# Fitting a nanobody to a charged site on an H2TH domain

A surface of mixed charge poses an awkward chemical problem. Its side chains are already well solvated, so a binder must repay the cost of displacing water while keeping like charges apart. The site considered here is largely helical, with arginines and a lysine interspersed among acidic residues and a few nonpolar ones. It belongs to a DNA glycosylase/AP lyase H2TH DNA-binding domain-containing protein from Actinomycetota, and the sequence may represent just one domain of that protein.

Target: MDQARLAGVGNLIADEALWKAGLDPRRPASSLTTAETRRLHRHLRAVVSDLLERGGSHLGDLLAARVPGGRCPRDGEPLARDQVGGRTTWWCPRHQR

Starting nanobody (VHH): QVQLVESGGGLVQPGGRLRLSCAASGFTLRIHEMQWYRQSPGTERELVAAIWIKDGDTDYGDSVKGRFTISRDNAKTTVYLEMNSLKPEDTATYYCSALTPSRWYWGRGTQVTVSS

Modelled complex:
């Protein structure tokens, strides 16, 4: 993902925002529709705001599930884990498209 | 205790209309977004409509765009789904969901059946 707006945010925040927006982290930014881009931006802003207001404890259920054998807290699907853009990335292959 | 309670489902003829409601109660963290999903037997849950609670921005699944409208009450504790021009393909269990900073919550669902 080549997103200058994500610089300095970190893998955890990117994983959370994409998980909440339902977007596959392997998709190139150019493949996102206007609606998908709007959703990602809204979720990214909310994740950053929640972290700044309440600390990392409010990034929620996905944070705890990012372990070997972990499952999507929304769907129960085993989480996928891979290198995406040179970063270890976790996502739910069921709802993140 | 956190609850999402759907209501308004039922049996309706093709071309008919229904209004679903989802009442949220017991939340201690702010709700960022509420959504309607639907699921028919043997299929994955499908996004129908979403509303960002703070500013009212909306999104719709392609199959319902132009026919369904999501909205919220002034207290921002209830969302609605106005369903017009209903088709047999809209037959499903409709679920309300709510996203807080920590997790997704799901309601129990309400059945919508579109049949002659």
């Amino acid at each position: 993902m080549d997103q200058a707006r994500l610089a300095g945010v970190g893998n955890l925040i990117a994983d959370e925002a994409l998980w909440k927006a339902g977007l596959d982290p392997r998709r190139p930014a150019s493949s996102l529709t206007t609606a998908e881009t709007r959703r990602l931006h809204r979720h990214l802003r909310a994740v950053v705001s929640d972290l700044l207001e309440r600390g990392g404890s409010h990034l929620g259920d996905l944070l705890a599930a990012r372990v070997p054998g972990g499952r999507c807290p929304r769907d129960g699907e085993p989480l996928a884990r891979d290198q995406v853009g040179g970063r270890t990335t976790w996502w739910c292959p069921r709802h993140q498209r | 205790q956190v609850q999402l309670v759907e209501s308004g489902g039922g049996l309706v003829q093709p071309g008919g209309r229904l209004r679903l409601s989802c009442a949220a109660s017991g939340f201690t963290l702010r709700i960022h977004e509420m959504q309607w999903y639907r699921q028919s037997p043997g299929t994955e849950r499908e996004l129908v409509a979403a509303i960002w609670i703070k500013d009212g921005d909306t999104d719709y699944g392609d199959s319902v765009k132009g026919r369904f409208t999501i909205s919220r009450d002034n207290a921002k504790t209830t969302v609605y789904l106005e369903m017009n021009s209903l088709k047999p393909e809209d037959t499903a269990t409709y679920y309300c969901s709510a996203l807080t900073p920590s997790r997704w919550y799901w309601g129990r669902g309400t059945q919508v059946t579109v049949s002659s």

Residues are numbered sequentially along each chain, without an antibody numbering scheme. All structures and binding changes were computed by a model, and none was measured.

The nanobody met the target through its three binding loops (CDR1, CDR2 and CDR3) and part of its framework. Each mutant was made from, and compared with, the best design so far, called the template.

## Leu99Ile + Pro101Glu

In CDR3, Leu99 rested against target Lys20, while Pro101 touched target Asp50 and hydrogen-bonded through its backbone to Lys20. The mutant scored about level with the template and was not kept.

Ile99 additionally reached target His43. Glu101 kept the backbone bond and formed a salt bridge with target Arg54, but lay near the target's acidic Asp50 and Glu53. Attraction and repulsion may have cancelled.

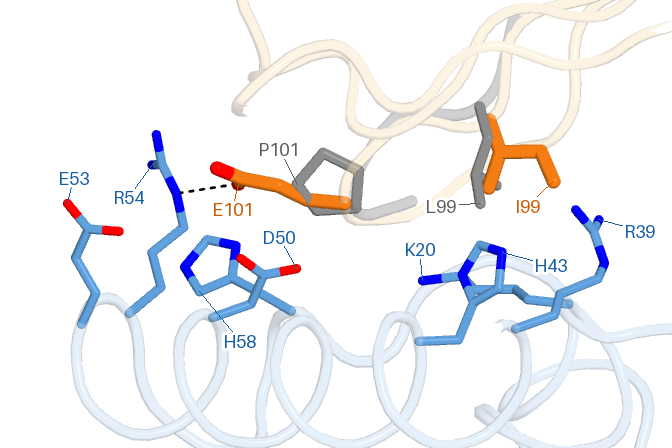
Leu99Ile + Pro101Glu, with old side chains in gray, new ones in orange, and target residues including Lys20, Asp50 and Arg54 in blue. Here and below, any dashes link polar atoms that lie close in one sampled model; the description keeps to bonds found in a majority of the models.

## Thr58Tyr + Arg103Ala

Thr58 in CDR2 grazed target Arg38, and Arg103 in CDR3 formed a salt bridge with target Asp61. This pair was predicted to impair binding and was dropped.

Tyr58 made a backbone hydrogen bond to Arg38, but Ala103 hardly reached Asp61. The missing salt bridge is a plausible cause, although neither edit was tested alone.

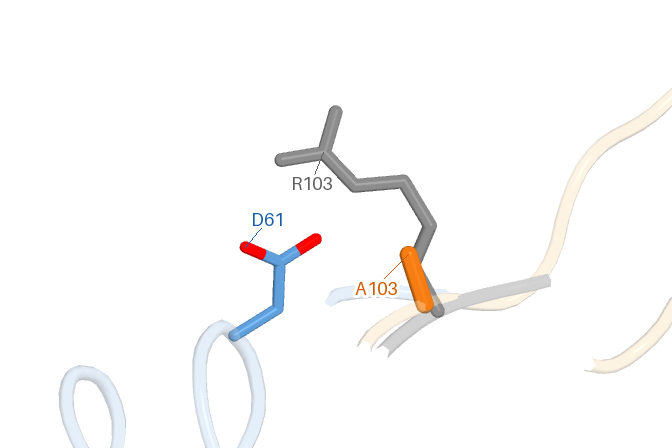
Arg103Ala beside target Asp61.

## Asp55Tyr

Asp55 in CDR2 paired its charge with target Arg42. With tyrosine there, the mutant came out far behind in the prediction, so aspartate stayed.

The model found no reliable placement for this nanobody, leaving its contacts unknown. A large neutral ring probably could not stand in for a compact carboxylate next to arginine.

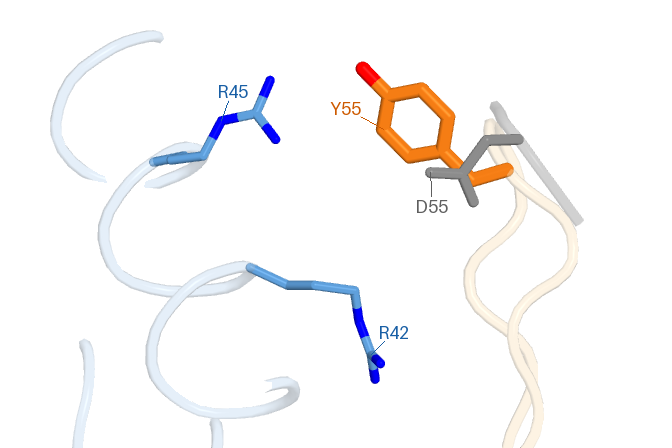
Asp55Tyr with target Arg42 and Arg45.

## Leu29Gln + Pro101Met

Leu29 in CDR1 lay just within reach of target Arg54, and Pro101 contacted target Lys20 and Asp50. The mutant scored far below the template and was set aside.

Gln29 remained peripheral, and Met101 kept proline's contacts while adding target Leu51. However, binder Ser102 lost its backbone hydrogen bond to target Asp61, suggesting an unfavorable shift in CDR3.

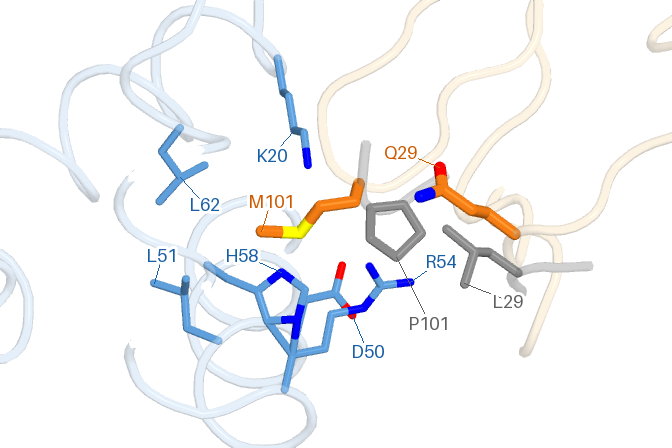
Leu29Gln + Pro101Met near target Lys20, Asp50, Leu51 and Arg54.

## Leu29Phe + Ser102Pro

Binder Leu29 brushed target Arg54, while Ser102 in CDR3 bonded backbone to backbone with target Asp61. Binding was predicted to be much worse, and the template stood.

No dependable pose emerged. Proline lacks an amide hydrogen and restricts the backbone, so it may have disrupted the bond to Asp61, though phenylalanine could also have contributed.

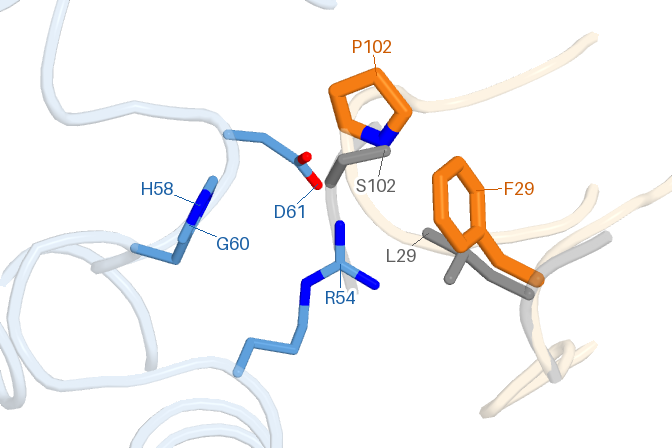
Leu29Phe + Ser102Pro with target Arg54, His58, Gly60 and Asp61.

## Asp59Gln

Asp59 in CDR2 lay against target Arg39 and formed a salt bridge with it. Glutamine was predicted to improve binding, and this mutant became the template.

Gln59 touched target Ala35, Glu36 and Arg39, and binder Glu33 settled against target Arg39 and His43. The gain came despite lost salt bridges here and at binder Arg30 and Glu44. A neutral side chain may suit a position with acidic Glu36 nearby as well as arginine.

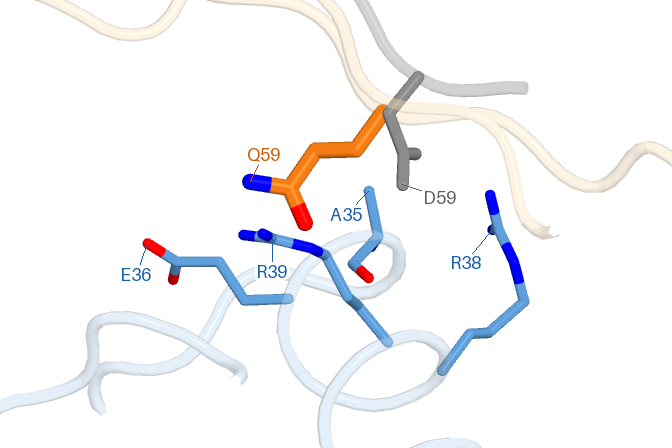
Asp59Gln among target Ala35, Glu36, Arg38 and Arg39.

## Leu29Glu + Ser102Leu

Binder Leu29 still only skimmed target Arg54, and Ser102 held its backbone bond to target Asp61. The mutant came out ahead in the prediction, and both edits joined Gln59 in the template.

Glu29 formed a salt bridge with Arg54. Leu102 preserved the backbone bond and leaned on target Gly60, while binder Arg30 and Glu44 regained salt bridges. Charge pairing, added packing or both could account for the gain.

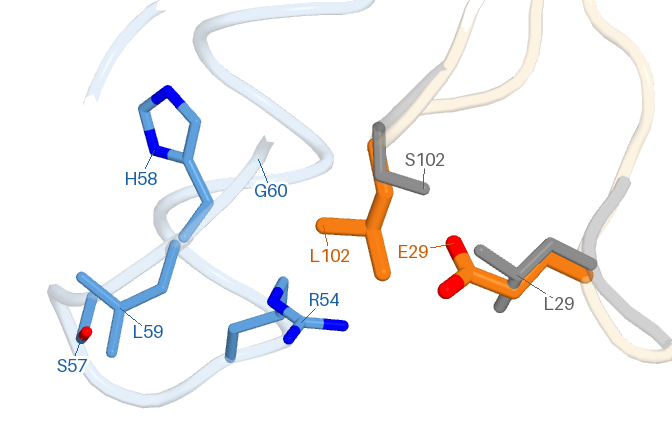
Leu29Glu + Ser102Leu near target Arg54 and Gly60.

## Gln59Asp + Trp104Phe

Binder Gln59 touched target Ala35, Glu36 and Arg39. Trp104 in CDR3 lay against target Trp19, Lys20, Arg74 and His95. The mutant was predicted to bind far worse, and neither edit was kept.

Asp59 formed salt bridges with target Arg38 and Arg39, but binder Glu33 and Asp57 lost packing contacts. Phe104 no longer reached His95. Given the earlier single edit at position 59, the return of aspartate probably explained at least part of the loss.

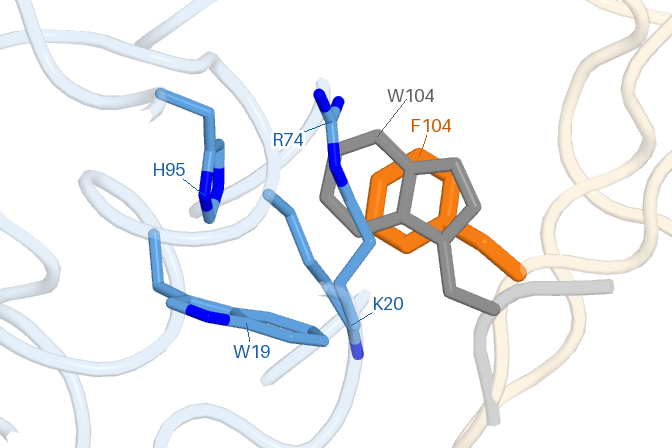
Trp104Phe with target Trp19, Lys20, Arg74 and His95.

## His32Ser + Asp55Ile

His32 in CDR1 touched target Ala46 and hydrogen-bonded to target Asp50, while binder Asp55 paired with target Arg42. Together the edits scored far below the template and were discarded.

The pose was too uncertain to interpret. Removing the charge at position 55 may again have been costly, so the part played by His32 remained unresolved.

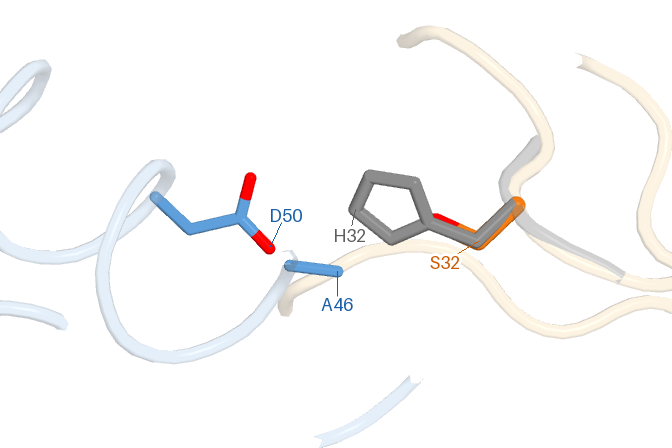
His32Ser laid onto the template's pose, beside target Ala46 and Asp50.

## Glu33Asp + Pro101Arg

Glu33 in CDR1 made a salt bridge to target Arg39 and a hydrogen bond to target His43, packing against both. Binder Pro101 contacted target Lys20 and Asp50. The prediction put this mutant far behind, leaving the template unchanged.

The shorter Asp33 retained only the salt bridge. Arg101 reached target His58 and Asp61 but brought positive charge near target Arg54, which lost its pairing with binder Glu29. Both reduced reach and repulsion may have mattered.

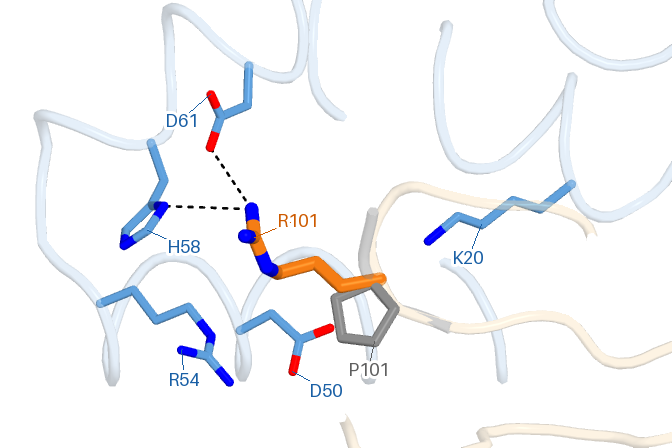
Pro101Arg among target Lys20, Asp50, Arg54, His58 and Asp61.

## Trp52Phe

Trp52 in CDR2 spanned Arg42, His43 and Ala46 on a target helix. Phenylalanine was predicted to impair binding severely, so tryptophan was retained.

The smaller ring missed Ala46, and binder Glu33 and Glu44 also lost packing contacts. The broad indole apparently both covered the helix and helped seat other parts of the interface.

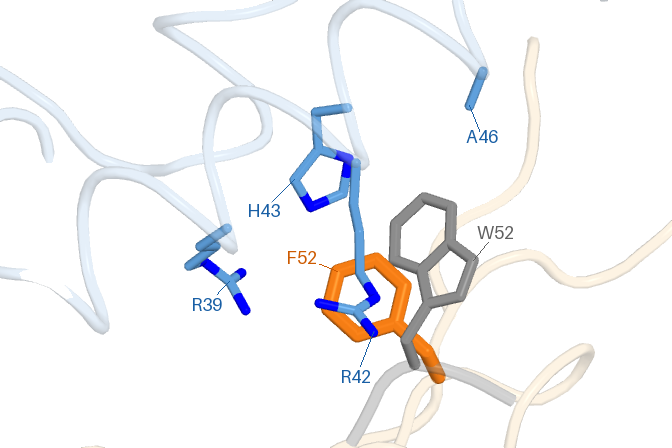
Trp52Phe against target Arg39, Arg42, His43 and Ala46.

## Glu33Asp + Leu102Val

Binder Glu33 engaged target Arg39 and His43, and binder Leu102 contacted target Gly60 and Asp61. The mutant scored below the template and was not carried forward.

Val102 kept leucine's contacts, whereas Asp33 again lost His43, and binder Gln59 parted from target Glu36. This points toward the shortened acid as the cause, without isolating it.

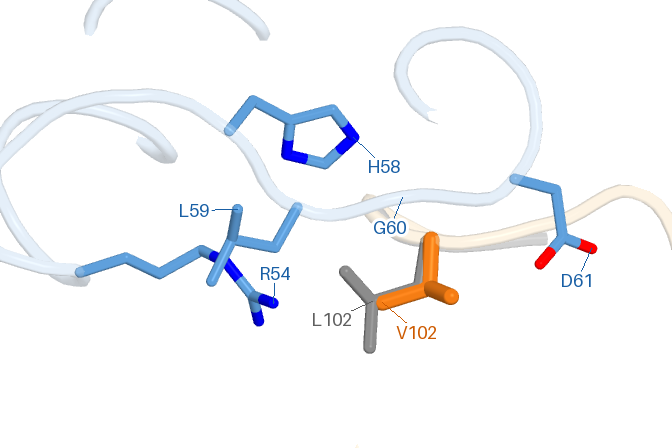
Leu102Val near target Gly60 and Asp61.

## Glu29Ser

Binder Glu29 formed a salt bridge with target Arg54. The serine mutant was predicted to bind worse, and glutamate stayed.

Ser29 made only marginal contact with Arg54, while binder Glu33 lost packing and binder Glu44 lost a salt bridge. This single edit supports the inference that the charge pair at position 29 was useful.

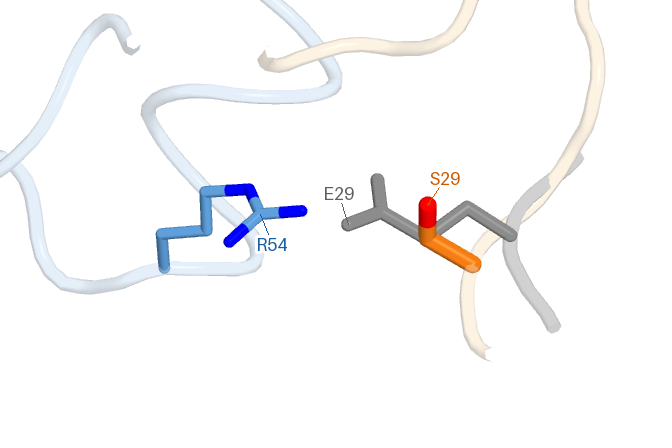
Glu29Ser beside target Arg54.

## Pro101Ala + Leu102Arg

In CDR3, Pro101 contacted target Lys20 and Asp50, and Leu102 contacted target Gly60 and Asp61. Predicted binding was essentially unchanged, and the template was retained.

Ala101 and Arg102 preserved all of these contacts, including both backbone hydrogen bonds. This stretch of the loop may accept varied side chains provided that its backbone and neighboring interactions are little disturbed.

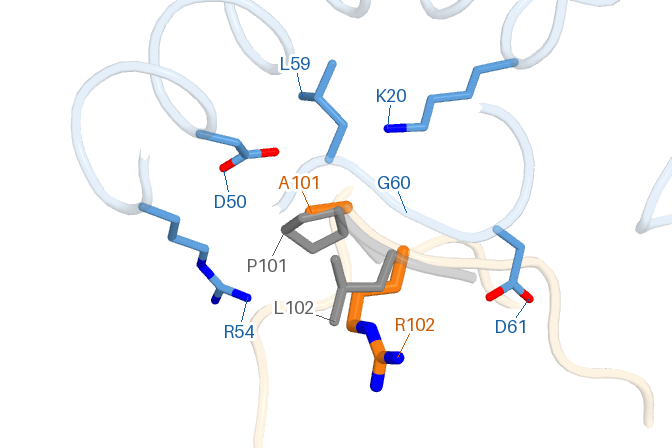
Pro101Ala + Leu102Arg with target Lys20, Asp50, Gly60 and Asp61.

## Gln59Tyr + Trp104Phe

Binder Gln59 rested on target Ala35, Glu36 and Arg39, and binder Trp104 on target Trp19, Lys20, Arg74 and His95. This mutant scored above the template and replaced it.

Tyr59 packed against Ala35 and Arg39, and Phe104 kept all its partners except His95, so the contacts alone do not explain the gain. However, Gln59Asp + Trp104Phe differed from this mutant only at position 59, showing a strong predicted preference for tyrosine over aspartate. A neutral ring may cover alanine and the arginine side chain without repelling Glu36. Whether Phe104 itself helped is unknown.

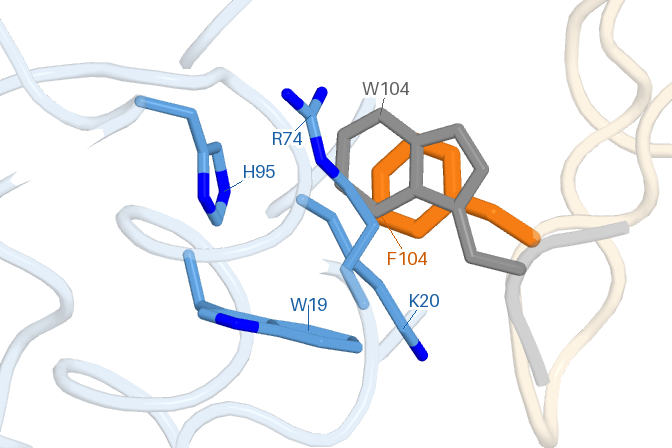
Trp104Phe amid target Trp19, Lys20, Arg74 and His95.

## Asp55Tyr

In the updated template, binder Asp55 still paired with target Arg42. Tyrosine once more came out far behind in the prediction and was rejected.

Again the model could not place the nanobody with confidence. The edits adopted elsewhere apparently did not compensate for removing this carboxylate.

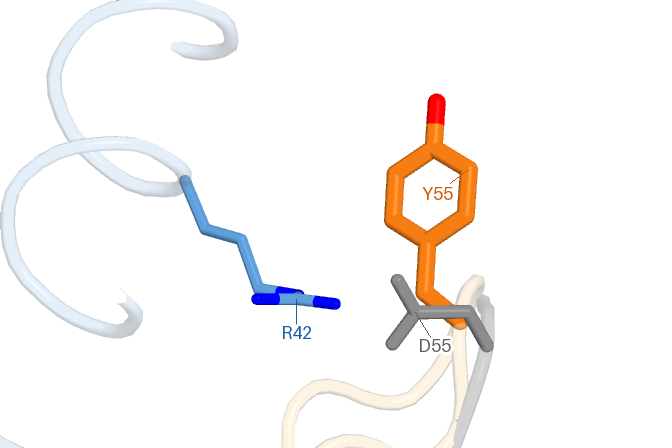
Asp55Tyr laid onto the template's pose, next to target Arg42.

## Asp55Tyr + Tyr59Arg

Within CDR2, Asp55 paired with target Arg42, and Tyr59 covered target Ala35 and Arg39. The mutant was predicted to bind far worse and was not adopted.

There was no trustworthy pose to inspect. Arg59 might have been repelled by the target's arginines, but Asp55Tyr alone had already produced a large predicted loss.

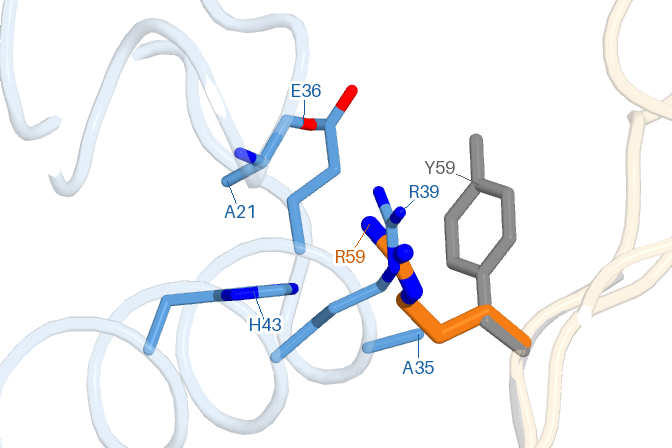
Tyr59Arg laid onto the template's pose, near target Ala35, Glu36 and Arg39.

## The final design

The best design carried Leu29Glu + Asp59Tyr + Ser102Leu + Trp104Phe. It was predicted to bind far better than the starting nanobody, and its interface was modelled with confidence.

Final nanobody: QVQLVESGGGLVQPGGRLRLSCAASGFTERIHEMQWYRQSPGTERELVAAIWIKDGDTYYGDSVKGRFTISRDNAKTTVYLEMNSLKPEDTATYYCSALTPLRFYWGRGTQVTVSS

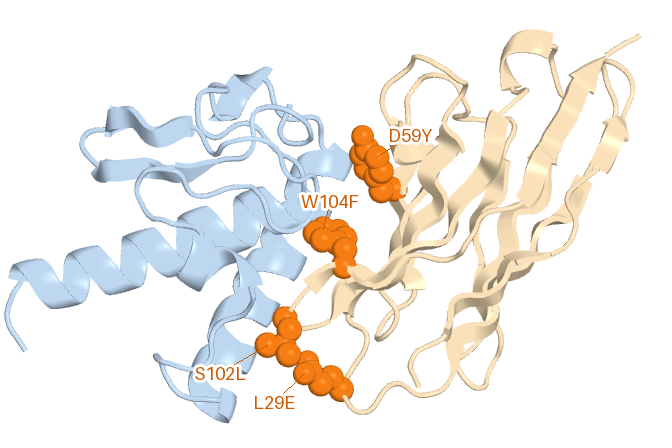
The whole final complex, with the target in pale blue, the nanobody in pale orange and the side chains that differ from the start as orange spheres.

## What the target wants from a binder

The predictions favor acidic side chains facing particular target arginines: binder Glu29 at Arg54, Glu33 at Arg39 and Asp55 at Arg42. Glutamate appears to suit position 33 because it also reaches target His43. Between these charge pairs, the predictions favor the full indole of binder Trp52. At binder position 59 they prefer neutral tyrosine or glutamine to aspartate, even though aspartate makes salt bridges there.

In CDR3, the favored designs preserve backbone hydrogen bonds from positions 101 and 102 to target Lys20 and Asp61, with some freedom in the side chains. They also keep binder Arg103 paired with Asp61 and an aromatic residue at 104 against target Trp19 and Arg74. Binder His32, Asp57 and the framework contacts complete the modelled interface, although their individual importance was not established.

The predictions argue most directly against replacing the binder's Asp55 with a bulky neutral residue, shrinking Trp52 or trading Glu29 for serine. Evidence from paired edits also cautions against shortening Glu33, placing methionine or arginine at 101, putting proline at 102 and truncating Arg103.